The target is a PD(D/E)XK endonuclease domain-containing protein, and the binder is a nanobody.

Target sequence: MAHETAKVGAVSEQLAVAILMANGWDVNIPVAVEAYDLIAEDPEDKRLKRIQVKTVKVRKDAGNKGQLVIKGVKSSGKVYTEDEAHYLAGLYGTYLFLVPNTGQTEYAAKDATQACKKWRTLTLDKRN

Starting nanobody: EVQLVESGGGLVQAGGSLRLSCVASGIDISDDSVAWYRQPPGNERDWVATINPSGTHYADSVKGRFTVSRDNAKNTLYLQMNSLEPEDTATYYCWDIDEFIWGQGTLVTVSS

Co-folded model of the target and the binder:
């Protein structure tokens, strides 16, 4: 349902904002409608990053069951280009995986342990 | 078990037509964004066509030749491919974009 999809996206976006702020990012909401959900200053390099928030999905299909995936495409099936987003931020519980956008249809890890090793991972429990 | 199964691939002469089918089991795809992708030999998967609640969308290379549709009663996605060219040779996959479910693929070979 389009209504349910919009509600899930809004919740994921708000939680992603909270996780980013807890990890020292300065989060900004774009004035104009953009392909990315938010723009945030990365505390590591002090540069603004365009971020598209996604909910991590767990695969259900045979042969790949349990794999964590982050969508790299719009509802049209077209990929997000580098001009549209620097990161695809995958929300998984209270973890946020920051995946560099390289124009892939999906980004996968076999489980959460591999995801944390593969991708910069932020949590609400961030301790400096 | 949740799966998508493609069929209808084969060898066809340039200028010919094929219809691909993708039958979904274990999920209802009728409200989902579902798409056809293709992987030419030795290359990455390319987007072909999508159907979602807002309509149908096509890659420029297939517009006017390919038609995506679905039959919700049969839980099946279709791709009608007309005026096939050798460049259309690929393994064709269906993908439920919302649920991240890929089919196993069906090979289409277009000979000149």
């Amino acid at each position: 349902m389009a209504h349910e999809t919009a509600k899930v996206g809004a919740v994921s976006e708000q939680l992603a904002v909270a996780i980013l702020m807890a990890n020292g990012w300065d989060v900004n909401i774009p004035v104009a409608v953009e392909a990315y959900d938010l723009i945030a200053e990365d505390p590591e390099d002090k540069r603004l990053k365009r971020i598209q928030v996604k909910t991590v999905k767990v695969r259900k299909d045979a042969g790949n069951k349990g794999q964590l995936v982050i969508k790299g495409v719009k509802s049209s099936g077209k990929v997000y280009t580098e001009d549209e987003a620097h990161y695809l931020a995958g929300l998984y519980g209270t973890y946020l995986f920051l995946v560099p956008n390289t124009g892939q249809t999906e980004y996968a890890a076999k489980d959460a342990t591999q995801a944390c090793k593969k991708w910069r991972t932020l949590t609400l429990d961030k301790r400096n | 078990e949740v799966q998508l199964v493609e069929s209808g691939g084969g060898l066809v002469q340039a200028g010919g037509s094929l219809r691909l089918s993708c039958v979904a089991s274990g999920i209802d795809i009728s409200d989902d964004s579902v798409a056809w992708y293709r992987q030419p030999p030795g290359n990455e998967r390319d987007w072909v066509a999508t159907i979602n609640p807002s309509g149908t969308h096509y890659a420029d290379s297939v517009k006017g030749r390919f038609t995506v549709s679905r039959d919700n009663a049969k839980n099946t996605l279709y791709l009608q491919m007309n005026s096939l060219e050798p460049e259309d040779t690929a393994t064709y996959y269906c993908w439920d974009i919302d649920e991240f479910i890929w089919g196993q693929g069906t090979l289409v070979t277009v000979s000149s």

The site combines strand residues, including Lys57, Val69, Lys71 and Glu106, with loops around Lys60 and from Val73 to Lys78. It is rich in positive charge. The nanobody meets it with CDR3, CDR2 and part of its framework, and is numbered sequentially rather than by an antibody scheme.

Every structure and outcome here is a computational prediction, and none comes from an assay. Each step makes replacements in the reference, the best design so far, and is compared with it.

## Step 1: position 97

Q: In the nanobody's CDR3, Ile97 packs against target Lys71. What does p.Ile97Glu do?

A: It is predicted to diminish binding, and the starting design remains the reference. No reliable pose emerges. A carboxylate could pair with lysine, but nonpolar contact with the lysine's hydrocarbon stem may matter more here.

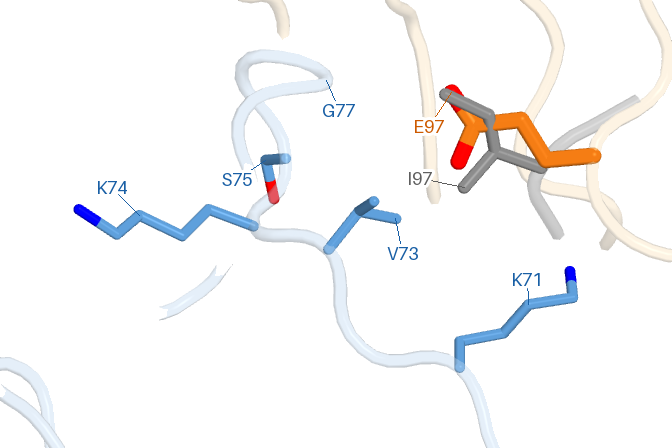
The p.Ile97Glu replacement near target Lys71, Val73 and Ser75, with the old side chain gray, the new one orange and target residues blue. The close-ups each come from a single predicted structure, whose polar contacts are dashed; only those that persist from model to model count as bonds in the text.

## Step 2: position 52

Q: Asn52 in CDR2 hydrogen-bonds to the backbone of target Ser75. How does p.Asn52Ser fare?

A: The variant ranks about the same, so Asn52 stays. The shorter serine makes no lasting target contact, suggesting that the hydrogen bond contributes little.

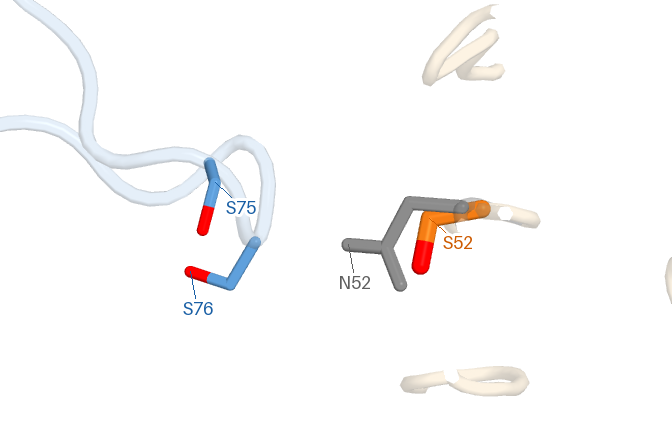
The p.Asn52Ser replacement beside target Ser75 and Ser76.

## Step 3: position 95

Q: Trp95 in CDR3 rests against target Val73 and Thr105. What follows from p.Trp95Phe?

A: This is predicted to boost binding, and Phe95 enters the reference. The smaller ring has no steady target contact, and binder Ile97 stops packing on target Lys71. Lost contacts do not explain a gain, though less bulk may let the surfaces settle together more comfortably.

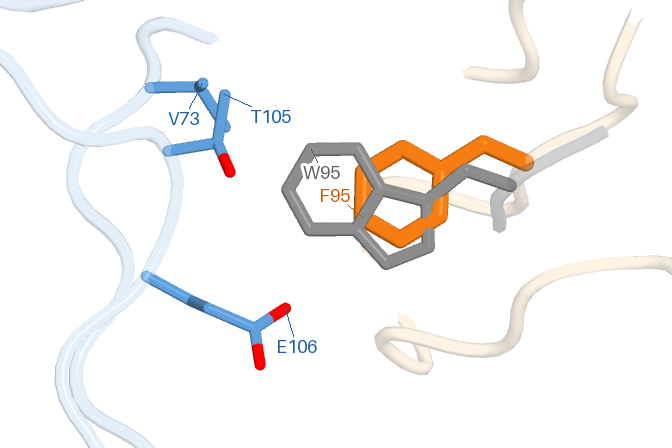
The p.Trp95Phe replacement with target Val73, Thr105 and Glu106.

## Step 4: positions 33 and 97

Q: Ser33 in CDR1 grazes target Ser75, while Ile97 hydrogen-bonds through its backbone to target Lys71. What about p.Ser33Phe + p.Ile97Leu?

A: The pair ranks worse and is dropped. Its placement on the target is uncertain. The bulky phenylalanine might crowd the loop, or leucine's different branching might fit poorly, but the effects cannot be separated.

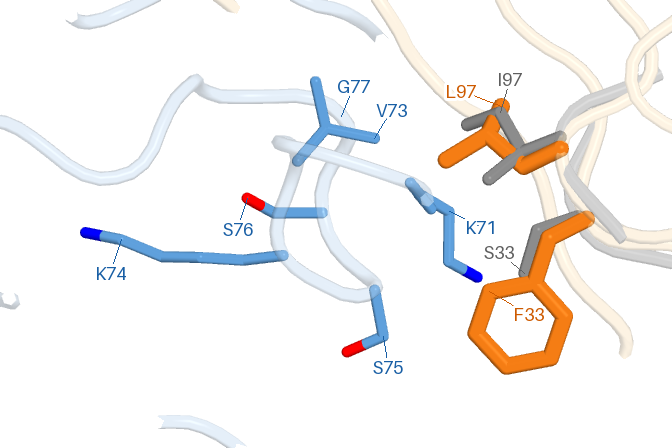
The p.Ser33Phe + p.Ile97Leu replacements around target Lys71, Val73 and Ser75.

## Step 5: positions 99 and 100

Q: In CDR3, Glu99 forms a salt bridge with target Lys60, and Phe100 packs against target Arg59, Val69, Lys71 and Glu106. Where does p.Glu99Asp + p.Phe100Asp lead?

A: Predicted binding is greatly diminished, and the reference stands. No pose can be trusted. Shortening residue 99 could strain the salt bridge, while Asp100 puts charge where a nonpolar ring sat. Either or both may be responsible.

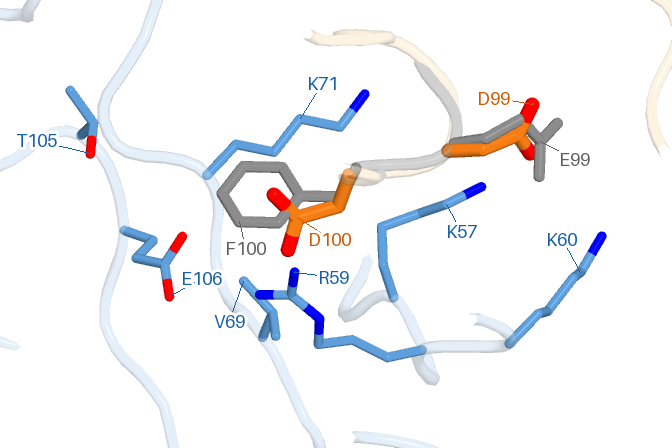
The p.Glu99Asp + p.Phe100Asp variant laid onto the earlier design's pose, near target Arg59, Lys60, Val69 and Lys71.

## Step 6: positions 33 and 57

Q: Binder Ser33 only brushes target Ser75, and His57 in CDR2 only brushes target Ser76. What comes of p.Ser33Asn + p.His57Glu?

A: Together they rank better, and both join the reference. Asn33 packs on target Ser75, binder Glu57 forms a salt bridge with target Lys78, and binder Ile97 gains contact with target Gly77. A firmer hold on this loop probably explains the gain, although neither replacement can claim it alone.

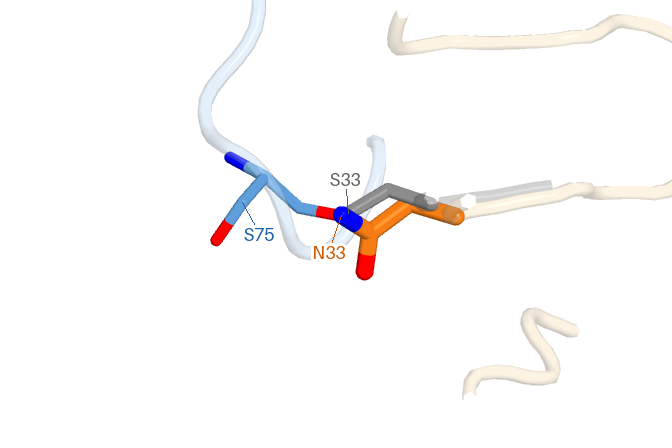
The p.Ser33Asn replacement next to target Ser75.

## Step 7: position 97

Q: Binder Ile97 now packs on target Ser75 and Gly77 and keeps its backbone bond to Lys71. How does p.Ile97Glu behave in this setting?

A: It ranks far worse and is discarded. Again there is no dependable pose. Burying a charge against the loop is likely to cost more than a nearby lysine can repay.

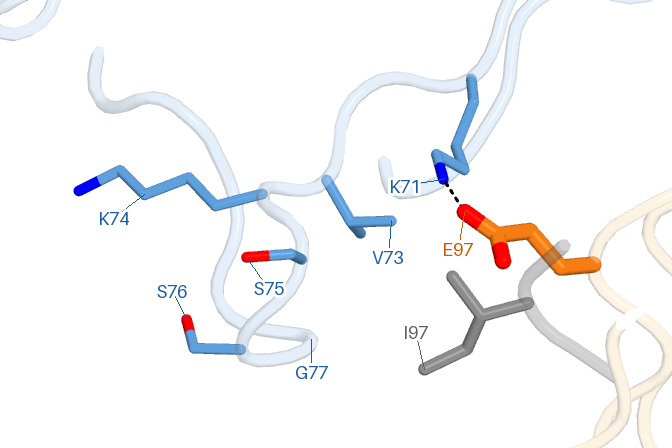
The p.Ile97Glu replacement among target Lys71, Ser75 and Gly77.

## Step 8: position 100

Q: Binder Phe100 lies against target Arg59, Val69, Lys71 and Glu106, with a backbone hydrogen bond to Arg59. What is the effect of p.Phe100Glu?

A: It is predicted to diminish binding sharply, so Phe100 stays. The complex has no convincing arrangement. Despite its charged rim, this patch probably acts as a nonpolar pocket built from valine and side-chain stems, and target Glu106 could also repel an acid.

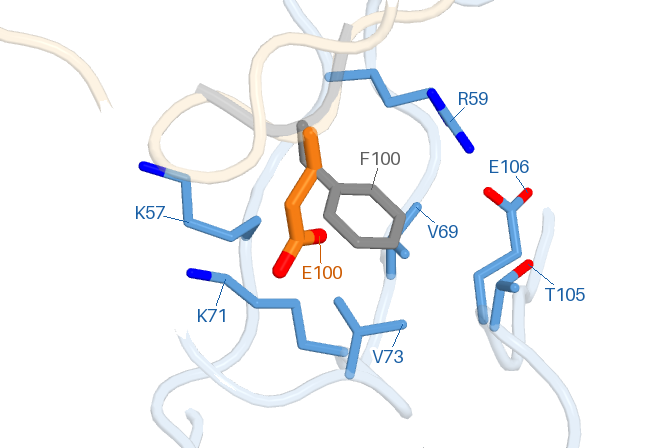
The p.Phe100Glu variant placed on the earlier design's pose, with target Arg59, Val69, Lys71 and Glu106.

## Step 9: positions 33 and 100

Q: Binder Asn33 touches target Ser75, and Phe100 occupies the patch around target Val69. What happens with p.Asn33Ser + p.Phe100Glu?

A: The combination ranks far worse and is set aside. It finds no reliable pose. Glu100 alone already gives a large loss, so this says little about serine at 33.

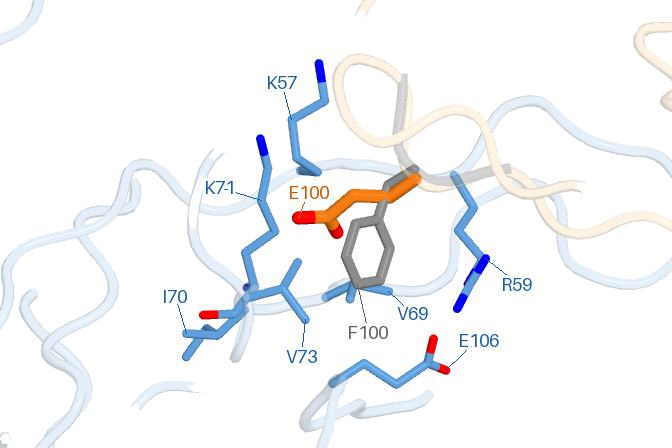
The p.Phe100Glu replacement overlaid on the earlier design's pose, near target Arg59, Val69 and Lys71.

## Step 10: position 100

Q: The binder's Phe100 ring sits between target Arg59, Val69, Lys71 and Glu106. How does another ring, p.Phe100His, compare?

A: Predicted binding is much diminished, leaving the reference unchanged. The pose is unresolved. Histidine is smaller and more polar, so hydrophobicity seems more important here than simply having a ring.

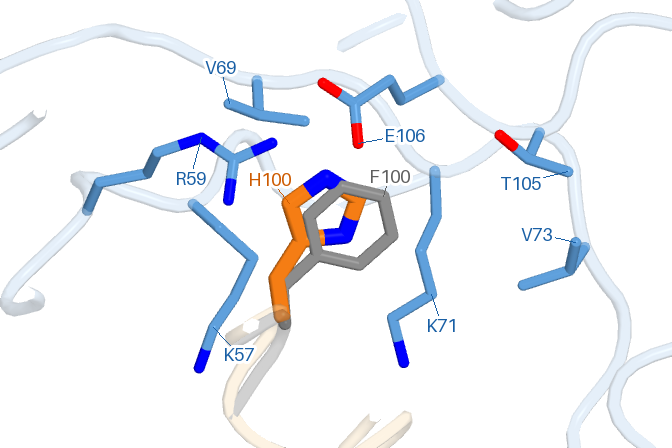
The p.Phe100His variant superimposed on the earlier design's pose, with target Arg59, Val69, Lys71 and Glu106.

## Step 11: position 97

Q: Binder Ile97 contacts target Lys71, Ser75 and Gly77. What does p.Ile97Thr bring?

A: It ranks far worse, and Ile97 is retained. No credible pose is found. Threonine branches like isoleucine but is shorter and carries a hydroxyl, suggesting that the position needs nonpolar bulk.

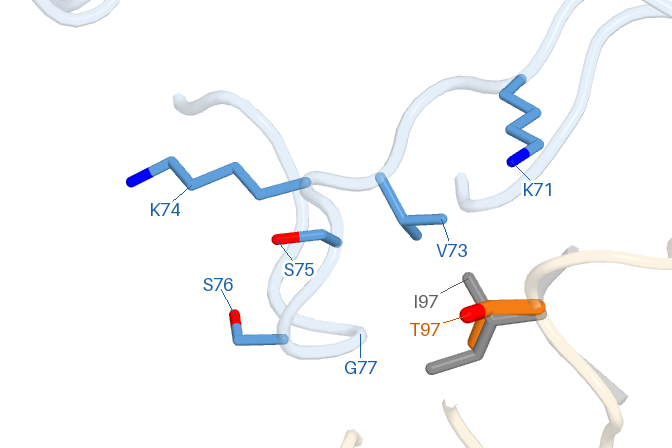
The p.Ile97Thr replacement facing target Lys71, Ser75 and Gly77.

## Step 12: position 50

Q: Thr50 in CDR2 packs on target Ser76 and hydrogen-bonds to its backbone. What is the result of p.Thr50Leu?

A: Predicted binding is essentially unchanged, and the reference keeps threonine. Leucine still packs on Ser76 but loses the hydrogen bond. Either that bond matters little or the larger nonpolar surface makes up for it.

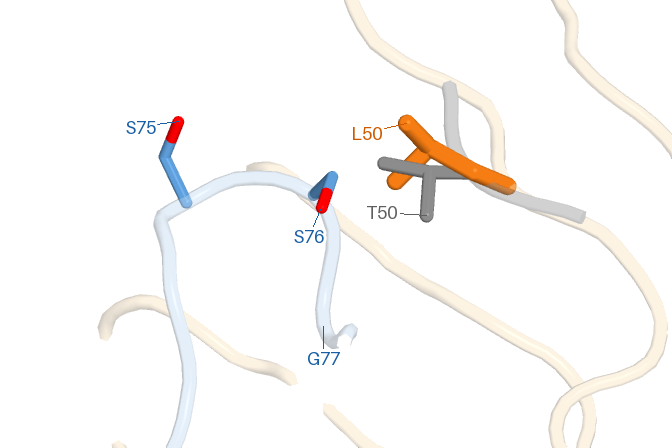
The p.Thr50Leu replacement alongside target Ser75, Ser76 and Gly77.

## Step 13: position 33

Q: Binder Asn33 leans on target Ser75. What does p.Asn33Asp change?

A: The design ranks far worse and is not kept. It lacks a trustworthy pose. Aspartate is nearly the same size, which points to the added charge or the lost amide donor. The binder's neighboring Asp31 and Asp32 may make another acid unwelcome.

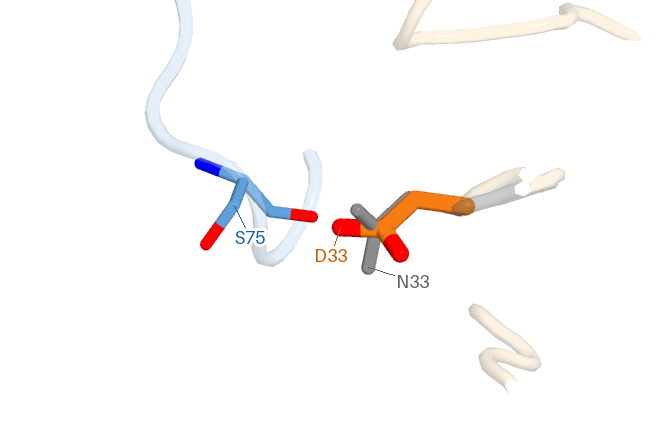
The p.Asn33Asp variant laid onto the earlier design's pose, beside target Ser75.

## Step 14: positions 33 and 97

Q: Binder Asn33 and Ile97 both pack on target Ser75, and Ile97 also meets Lys71 and Gly77. How does p.Asn33Gln + p.Ile97Gln turn out?

A: A large drop in predicted binding leaves the reference in place. The docking is uncertain. A polar residue at 97 fits the earlier losses there, but the longer amide at 33 could also contribute.

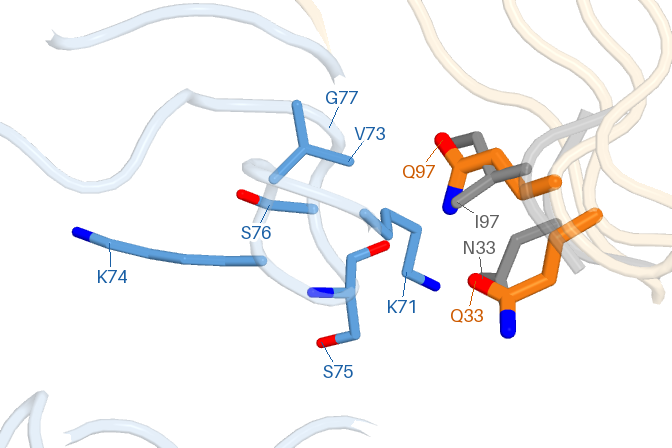
The p.Asn33Gln + p.Ile97Gln replacements near target Lys71, Ser75 and Gly77.

## Step 15: position 101

Q: Ile101 in CDR3 packs against target Asp61. What about p.Ile101Tyr?

A: This ranks worse, so isoleucine remains. Tyrosine gives up that packing and only skims target Lys60, while binder Glu1 loses contact with target Ala62. The larger ring may keep this loop from sitting closely against the nanobody.

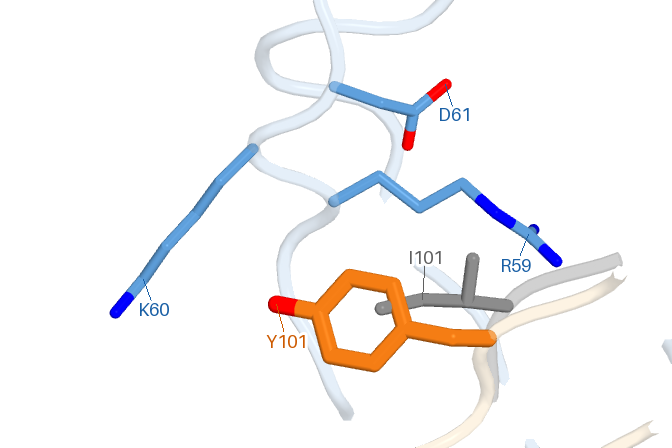
The p.Ile101Tyr replacement by target Arg59, Lys60 and Asp61.

## Step 16: position 100

Q: Binder Phe100 still packs on target Arg59, Val69, Lys71 and Glu106. What happens with p.Phe100Met?

A: The replacement is predicted to boost binding and is carried into the reference. Methionine keeps the backbone bond to Arg59 and packs on target Lys57, Val69, Lys71 and Glu106. Unlike the acids and histidine, it preserves the nonpolar character, and its flexible chain may fit the pocket better than a rigid ring.

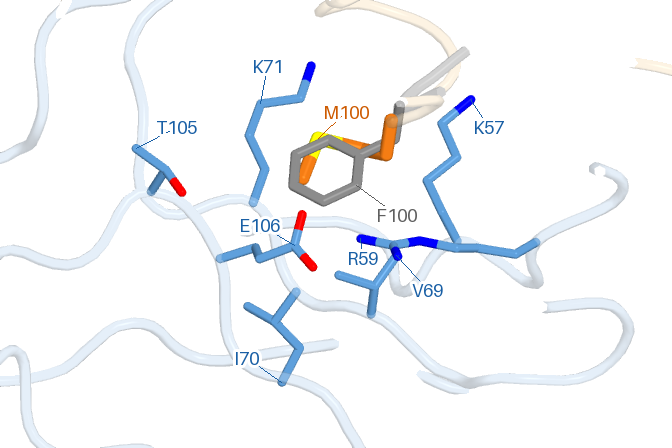
The p.Phe100Met replacement among target Lys57, Arg59, Val69, Lys71 and Glu106.

## Step 17: position 95

Q: Binder Phe95 makes only glancing contact with target Val73 and Glu106. How does restoring tryptophan, p.Phe95Trp, fare?

A: It ranks far worse, and Phe95 stays. Tryptophan packs on target Val73 and Thr105 again, and binder Tyr37 gains contact with Thr105, but binder Ile97 no longer packs on target Ser75. Consistent with step 3, the larger ring may make its own contacts at the expense of the surrounding fit.

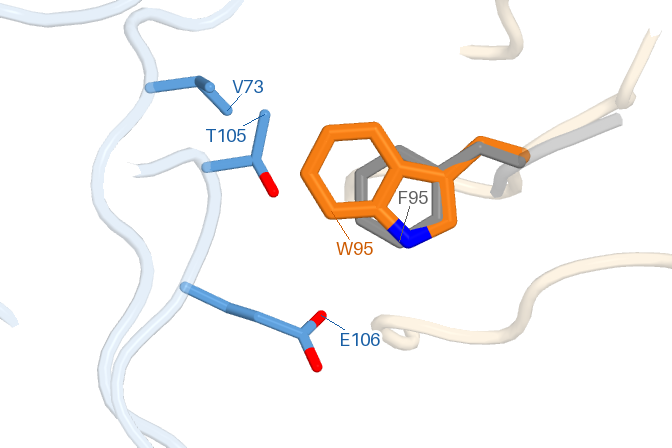
The p.Phe95Trp replacement with target Val73, Thr105 and Glu106.

## Step 18: positions 33 and 57

Q: Binder Asn33 packs on target Ser75, and binder Glu57 pairs with target Lys78. What follows from p.Asn33Asp + p.Glu57Leu?

A: The pair is predicted to diminish binding severely and is dropped. No reliable pose appears. Leucine cannot form the salt bridge, but Asp33 alone caused a large loss in step 13, so the bridge's worth remains unknown.

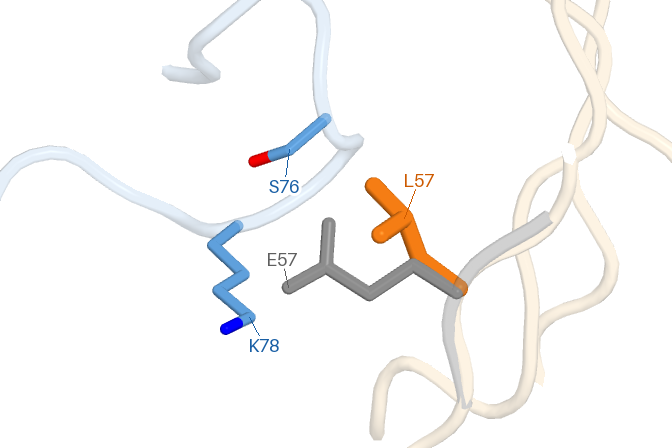
The p.Glu57Leu replacement overlaid on the earlier design's pose, near target Ser76 and Lys78.

## Step 19: position 33

Q: Binder Asn33 still rests on target Ser75. What does p.Asn33Asp do with Met100 present?

A: Once more it ranks far worse, and Asn33 is kept. The pose is again uncertain. The repeated loss suggests that a neutral side chain suits this spot, whether residue 100 is phenylalanine or methionine.

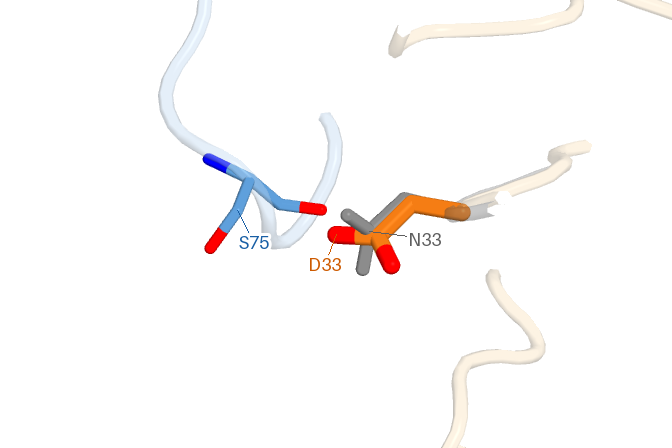
The p.Asn33Asp variant placed on the earlier design's pose, next to target Ser75.

## The resulting design

The best design is the reference from step 16, carrying p.Ser33Asn + p.His57Glu + p.Trp95Phe + p.Phe100Met. It ranks far better than the start, with moderate confidence in its predicted interface.

Final nanobody: EVQLVESGGGLVQAGGSLRLSCVASGIDISDDNVAWYRQPPGNERDWVATINPSGTEYADSVKGRFTVSRDNAKNTLYLQMNSLEPEDTATYYCFDIDEMIWGQGTLVTVSS

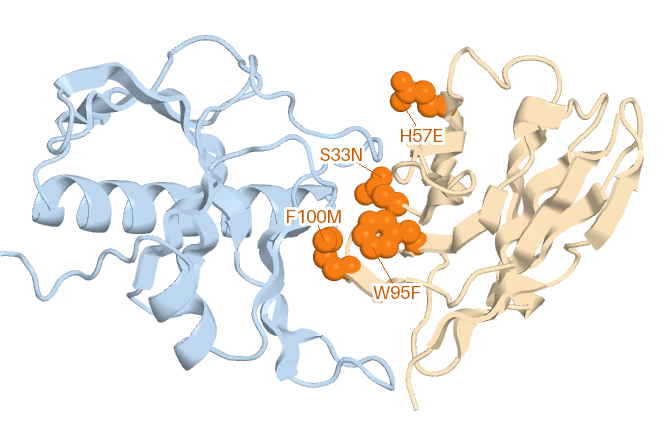
The whole final complex, with the target pale blue, the binder pale orange and side chains that differ from the start as orange spheres.

## What this target wants

The predictions favor nonpolar anchors in CDR3. Binder position 100 suits methionine, ahead of phenylalanine, against target Lys57, Val69, Lys71 and Glu106. Position 97 suits isoleucine against target Lys71, Ser75 and Gly77. Nearby, less bulk is favored: phenylalanine over tryptophan at 95, and isoleucine over tyrosine at 101.

Along the target's Ser75 to Lys78 loop, the favored pairing is binder Asn33 with Glu57, whose separate contributions are unresolved. Binder positions 50 and 52 each tolerate losing a hydrogen bond. Framework Tyr37 and Trp47 bond to this loop's backbone, Trp102 bonds to target Glu106, and the nanobody's N-terminus meets target Lys60 to Ala62, though none of these binder residues is varied.

Above all, the predictions argue against adding acids simply because the site is positive. Glutamate is accommodated at binder position 57, where it reaches target Lys78, but the designs to avoid put aspartate at 33, or charged or polar side chains at 97 and 100.